# Side-chain swaps in a minibinder for a Pseudomonas PilZ protein

The target is a PilZ domain-containing protein from Pseudomonas. Its site combines two loop stretches with nonpolar and aromatic residues on nearby strands.

Target sequence: MGQLDQQYSEKRDFIRMTVDAEVTATARGQRIQATCHDLSGNGIQLRAKCDWALGEKVEVHLPSHSQELADYNAMTEVVRVEELPDGYRILGLSVIRP

Starting minibinder, 93 residues: HSKEKAAEEPVSIVIQFRIFRLIQRIIYIINNEKGDKDYEDKMKEISKEVEKIVKKKGYTVDVVERNILKRISDEDRDEVKEAFAEVRKYIPQ

Here is the predicted structure of the unmutated complex.
Amino acid sequence: MGQLDQQYSEKRDFIRMTVDAEVTATARGQRIQATCHDLSGNGIQLRAKCDWALGEKVEVHLPSHSQELADYNAMTEVVRVEELPDGYRILGLSVIRP
Amino acid sequence: HSKEKAAEEPVSIVIQFRIFRLIQRIIYIINNEKGDKDYEDKMKEISKEVEKIVKKKGYTVDVVERNILKRISDEDRDEVKEAFAEVRKYIPQ
């Protein structure tokens, strides 16, 4: 969240890229399969069957499928939750810089 | 109607994410910093990073752009295309 571009919040500089790919999400030692719906500059939107709530720290892993490229790993924080039927949630995640 | 040959294998989503993040920085700079003294230096530096990532994995910028554009809404597609066009100005052909 320590981005220096605070003035960017009103601009359309955060175009979303639809991903629709499976990722692994981990919180409090619980690892689940989730769908990454989209990515933006510092945001990740996941769809997952979980009870994780605002403020939860979630580690996200995107596989690279390449020996020469490391998997993408990000520590994130849940900043938005939308409840869906059947125990699913849409989580808005904000990437935490080390 | 005839199926065109698959041009290239799909680009890894991790590469698309890394490149897209750089493209968003390019868009921000174009929209907000075009008058800055270091505009050209910033554009060149980011564009070189795009090229480095793309070439390290044997892709081209064109292939990566095509992969990314499939994931961008119609309303935003032209802006993303413009950013890639700017990148091409700063890297060797």

Nothing here is measured: all structures and effects on binding come from computational prediction. Each trial is compared with the parent sequence, the best design up to that point.

## Trial 1: F17L+F20Y

Q: On binder helix 1, F17 touches target L39 and Y72, and F20 touches target I15, R16 and M17. What does swapping both do?

A: Computed binding holds level, so the parent sequence stays. Binder L17 meets target M17, L39 and L62, while Y20 hydrogen-bonds to the target I15 backbone, apparently an even exchange.

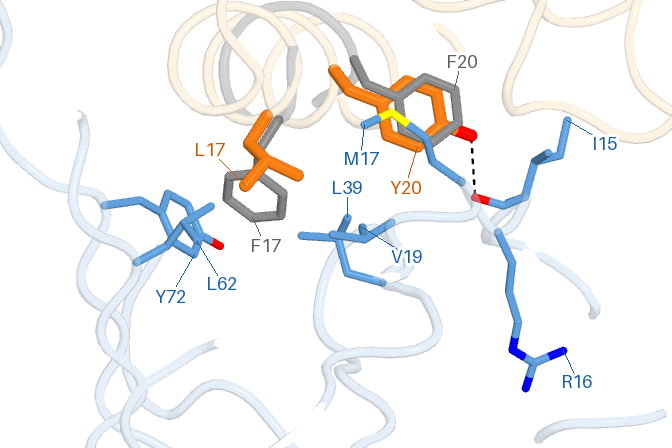
F17L+F20Y near target I15, M17 and L39, with old side chains gray, new ones orange and target residues blue. Each close-up shows one of several predicted models, with close polar atoms joined by dashes; only those that persist from model to model count as bonds in the text.

## Trial 2: I68Y

Q: Binder I68, on helix 3, rests against target M17. How does tyrosine fare?

A: It is expected to hurt and is dropped. Y68 finds no lasting contact, suggesting that the larger, more polar ring fits poorly beside the methionine.

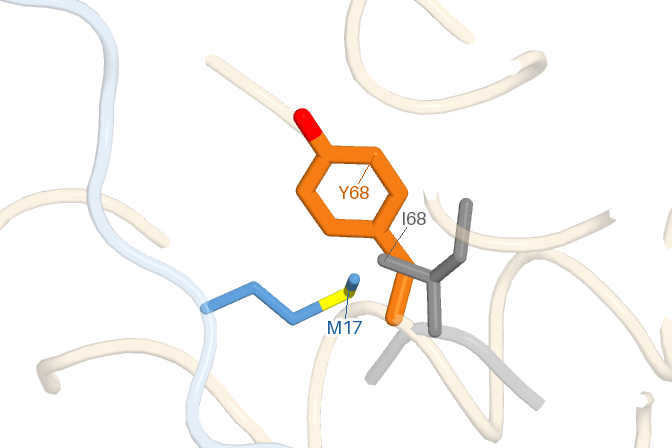
I68Y beside target M17.

## Trial 3: N32G

Q: Binder N32, on helix 1, hydrogen-bonds to target D13. What if its side chain goes?

A: The prediction barely moves, and N32 stays. Glycine loses the bond, which therefore seems dispensable.

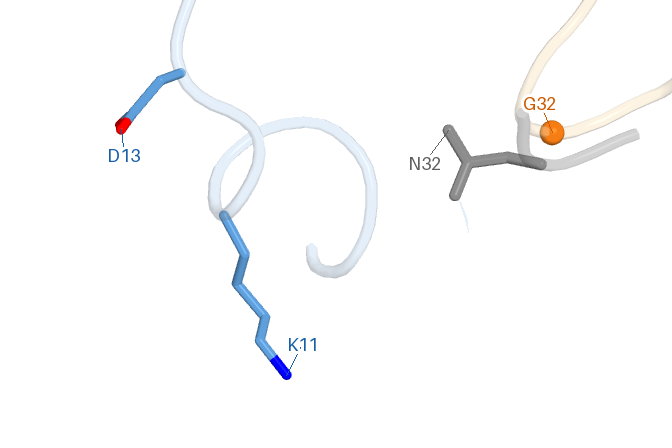
N32G near target K11 and D13.

## Trial 4: R18L+K57R

Q: Binder R18 (helix 1) grazes target L69 and A70. K57 (helix 2) touches target L69 and forms a salt bridge and hydrogen bond with E68. What follows from swapping both?

A: Computed binding is similar, and neither swap is kept. Both new residues only brush the target, so the salt bridge appears nonessential.

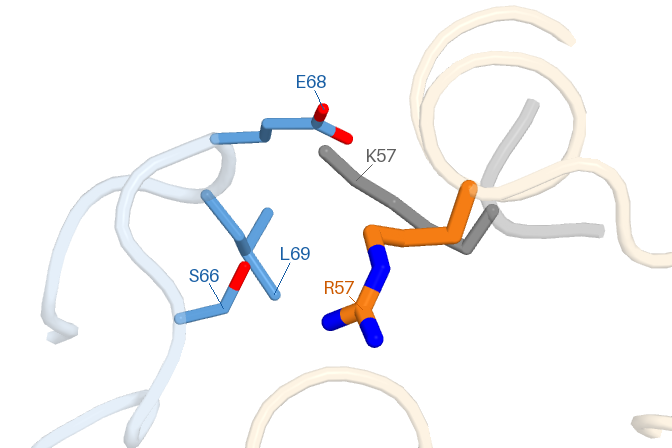
K57R near target S66, E68 and L69.

## Trial 5: R18H+D76Y

Q: Binder R18 skims target L69 and A70, while D76 (helix 4) lies against target I15. What do histidine and tyrosine bring?

A: A predicted gain, and both enter the parent sequence. The binder shifts, leaving H18 without steady contact and Y76 on target I15. A ring plausibly suits that nonpolar neighbor better than a carboxylate, though neither swap is tested alone.

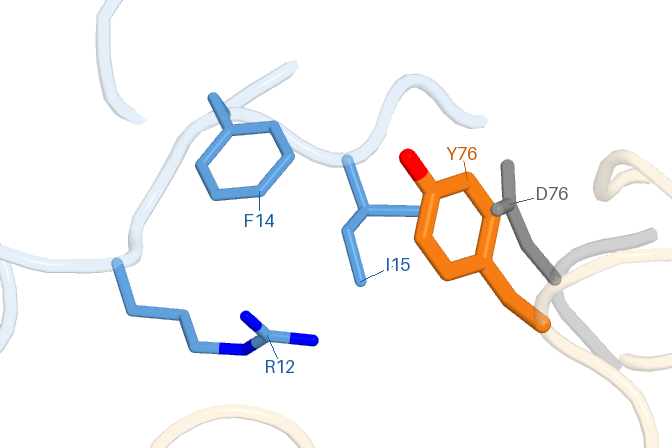
D76Y near target R12, F14 and I15.

## Trial 6: E33R+R71F

Q: Binder loop residue E33 has no steady partner. R71 (helix 3) lies along target M17 and T18 and hydrogen-bonds to the T18 and V19 backbone. How does this pair fare?

A: Computed binding goes down sharply, and the pair is discarded. In a shifted pose, F71 retains packing and the backbone-to-backbone bond but cannot make arginine's side-chain hydrogen bonds. That is the likely cost, although E33R may contribute.

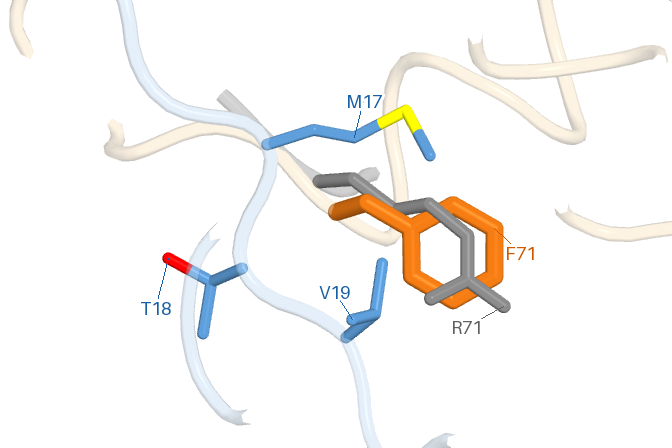
R71F beside target M17, T18 and V19.

## Trial 7: K57Y+I72E

Q: Binder K57 now bonds to target S66 and pairs with E68, while binder loop residue I72 grazes target R16. What happens when both change?

A: The result is a predicted loss, so neither stays. Binder Y57 rests on target L69, and E72 brushes target I15 and R16. Since trial 4 tolerates losing the salt bridge, the bulky ring or the new charge may be responsible.

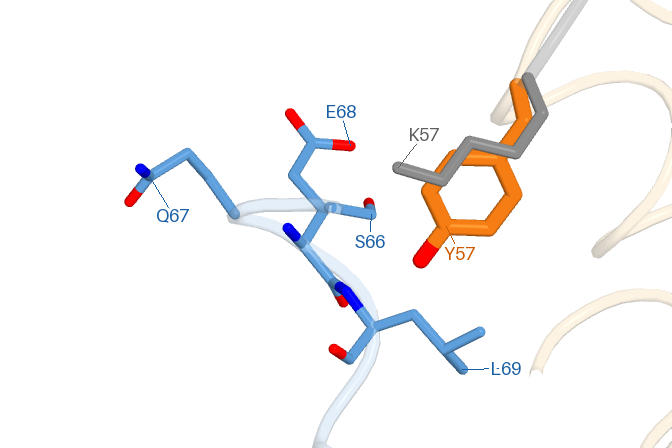
K57Y near target S66, E68 and L69.

## Trial 8: E45A

Q: Binder E45, on helix 2, has no lasting target contact. Does alanine matter?

A: No change is predicted, and E45 remains. The pose moves, but alanine also lacks a partner.

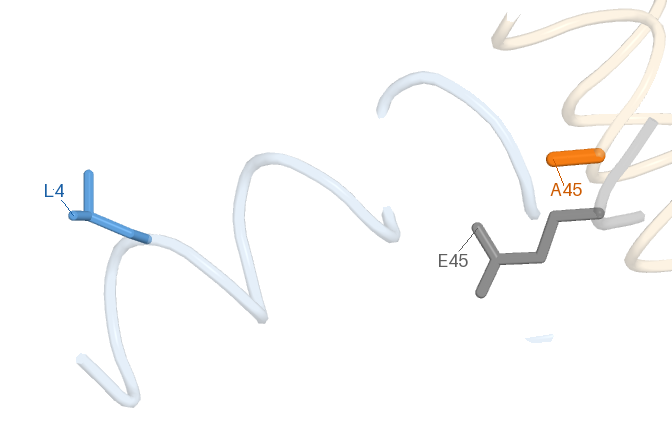
E45A with target L4.

## Trial 9: F17Y+E45Q

Q: Binder F17 touches target M17, L39, S40 and Y72, while E45 has no partner. What do these swaps do?

A: Computed binding stays about even, and neither is adopted. Y17 keeps those neighbors and hydrogen-bonds to the backbone of target S40 and G41. The bonds may only repay the cost of taking its hydroxyl out of water.

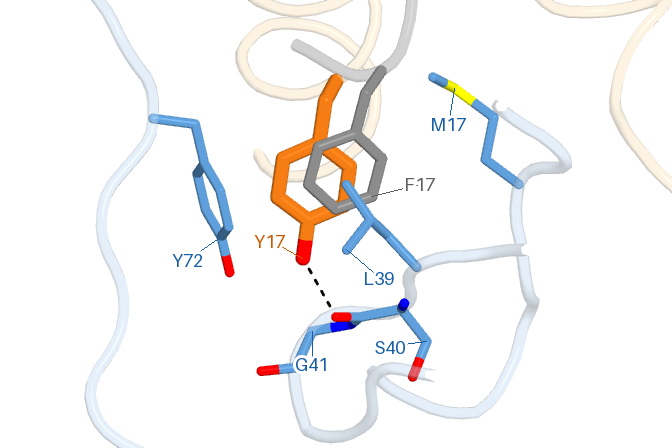
F17Y among target M17, L39, S40, G41 and Y72.

## Trial 10: I13R+F17Y+K56E

Q: Binder I13 (helix 1) touches target V19, F17 sits as before, and K56 (helix 2) grazes target E68. What comes of swapping all three?

A: Together they are expected to hurt and are set aside. Binder R13 bonds to the target V19 backbone, but binder R71 loses its own bond there, and E56 sits near target E68. Charge repulsion and the displaced bond are both plausible causes.

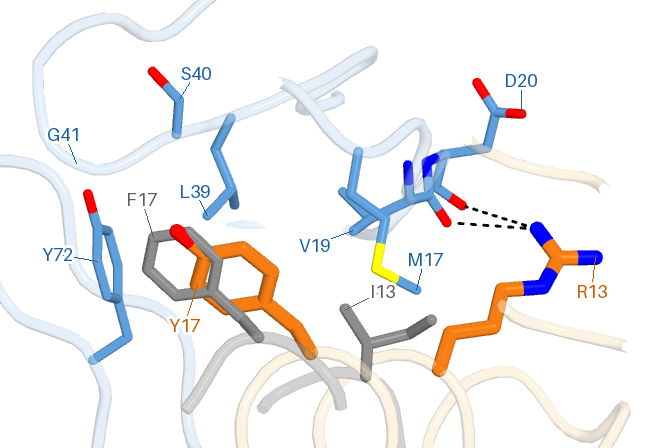
I13R+F17Y near target M17, V19, L39 and Y72.

## Trial 11: S2N

Q: Binder S2, in the N-terminal loop, makes no steady contact. What does asparagine change?

A: Predicted binding is much the same, so S2 stays. Despite a pose shift, N2 does not engage the target either.

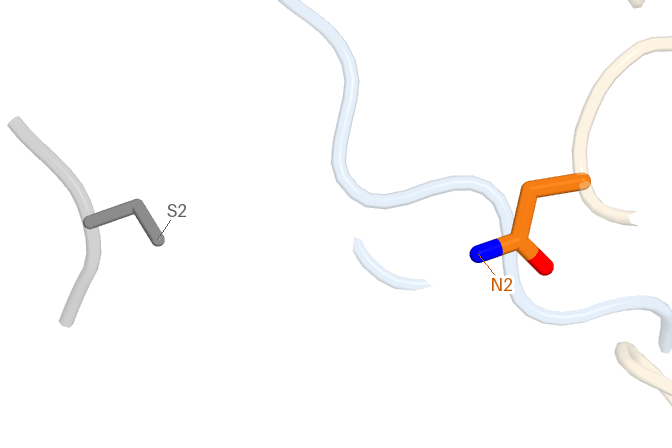
S2N, with the old binder overlaid on the new pose and no target residue close enough to draw.

## Trial 12: F17V

Q: Binder F17 lies among target M17, L39, S40 and Y72. How does the much smaller valine do?

A: Computed binding goes up, and V17 is kept. It contacts target M17, L39, L62 and Y72. As the binder resettles, its H18 bonds to the target A70 backbone, F20 reaches target L39, and R21 meets target Y72. Valine may let helix 1 seat more snugly than the larger residues tried here.

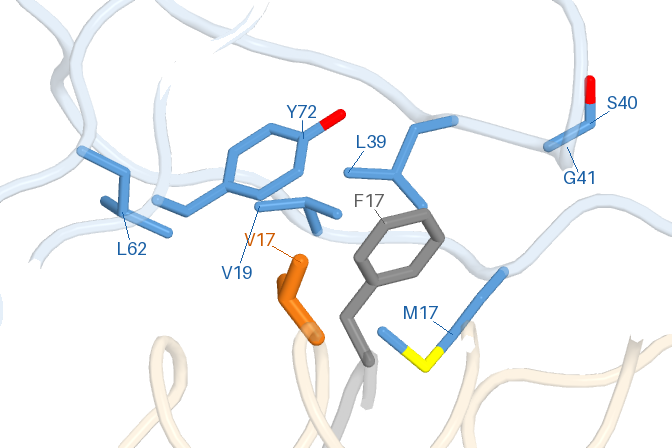
F17V among target M17, L39, L62 and Y72.

## Trial 13: I27L+R71N+E79K

Q: Binder I27 (helix 1) touches target R12, E79 (helix 4) forms a salt bridge with it, and R71 bonds to the target T18 and V19 backbone. What does this trio do?

A: It gives a predicted loss and is dropped. Binder L27 and K79 lose target R12, and N71 lacks arginine's side-chain bonds. The result echoes trial 6, but the charge reversal could also matter.

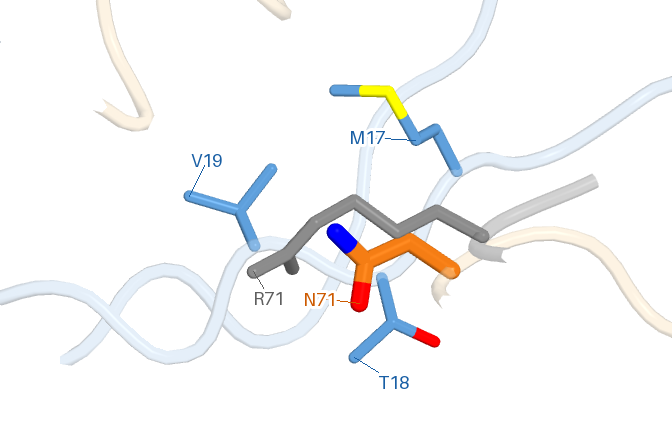
R71N beside target M17, T18 and V19.

## Trial 14: H18E+K55E

Q: Binder H18 touches target L69 and Y72 and bonds to A70, while K55 (helix 2) has no partner. How do two glutamates fare?

A: Computed binding goes down, so the parent sequence stands. Neither holds a contact, and binder I27 and E79 lose target R12. Losing histidine's packing and hydrogen bond is a likely cause, though K55E is not ruled out.

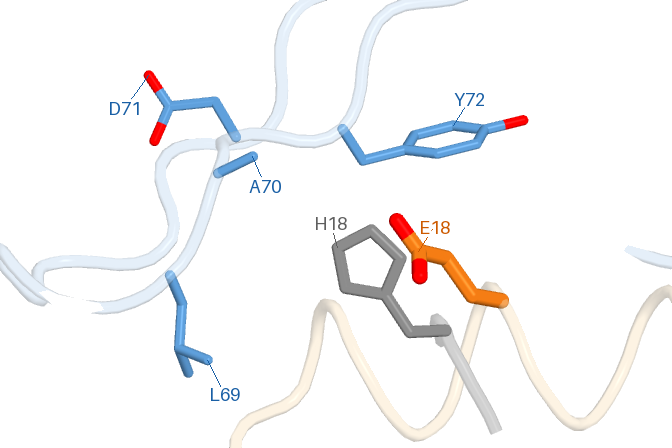
H18E near target L69, A70, D71 and Y72.

## Trial 15: Q24D+N32H

Q: On binder helix 1, Q24 bonds to the target I15 backbone and N32 now grazes target D5. What is the effect of swapping them?

A: The pair is expected to help and carries forward. Both new residues only skim the target around D13. Binder V80 regains target I15, while I27 and E79 leave target R12. These contacts do not clearly explain the gain.

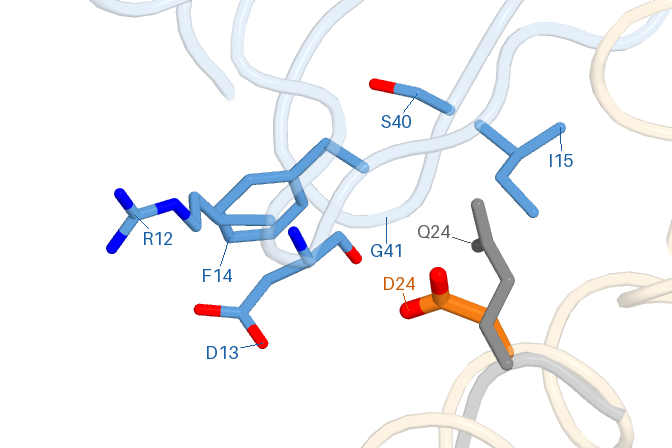
Q24D near target D13, F14, I15 and G41.

## Trial 16: S2N+R21L+K48F

Q: Binder R21 (helix 1) touches target Y72 and lies near target R97. Binder S2 and K48 (helix 2) lack partners. What do the three swaps yield?

A: A predicted gain, and all are kept. L21 still meets target Y72 without placing a positive charge near R97, while N2 and F48 make no steady contact. Relief of repulsion is the likeliest reason, though R21L is not isolated.

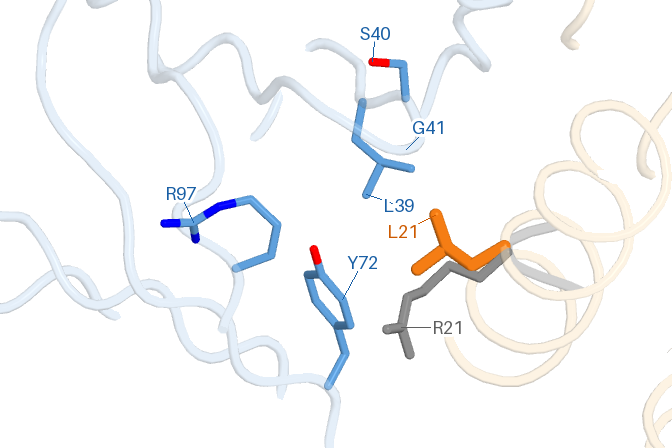
R21L near target Y72 and R97.

## Trial 17: I46L

Q: Binder I46, on helix 2, has no stable target contact. What does its isomer do?

A: Computed binding is essentially unchanged, and I46 stays. Leucine likewise remains outside the interface.

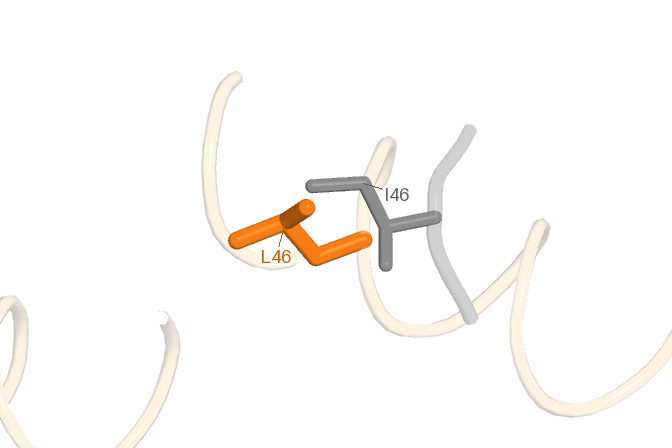
I46L, with no target residue close enough to draw.

## The resulting design

The best design carries S2N+F17V+R18H+R21L+Q24D+N32H+K48F+D76Y. It shows a large predicted gain over the start, and its interface is modelled with confidence.

Final sequence: HNKEKAAEEPVSIVIQVHIFLLIDRIIYIINHEKGDKDYEDKMKEISFEVEKIVKKKGYTVDVVERNILKRISDEYRDEVKEAFAEVRKYIPQ

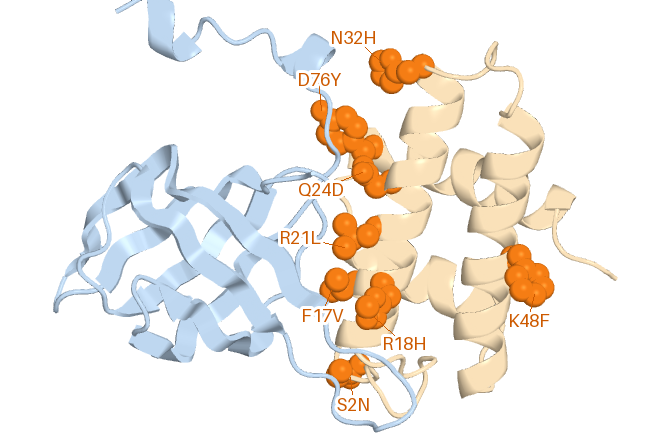
The final complex, with the target pale blue, the binder pale orange and changed side chains as orange spheres.

## What this target wants from a binder

The predictions favor a largely nonpolar face on binder helix 1. Small V17 sits among target M17, L39, L62 and Y72, flanked by binder I13, V14 and F20. Histidine suits position 18, where it packs and bonds to the target A70 backbone, and uncharged leucine suits position 21.

Elsewhere, they favor arginine at binder position 71 for bonding to the target T18 and V19 backbone. Binder I68, I72, Y76 and V80 supply nonpolar cover for target I15 and M17, while binder K56 and K57 meet the loop around target E68.

The swaps to avoid appear to be tyrosine at binder position 68 and, judging from combined swaps, replacing R71, putting glutamate at 18, or placing like charges near target E68 or R97. Single swaps away from the interface leave computed binding about level.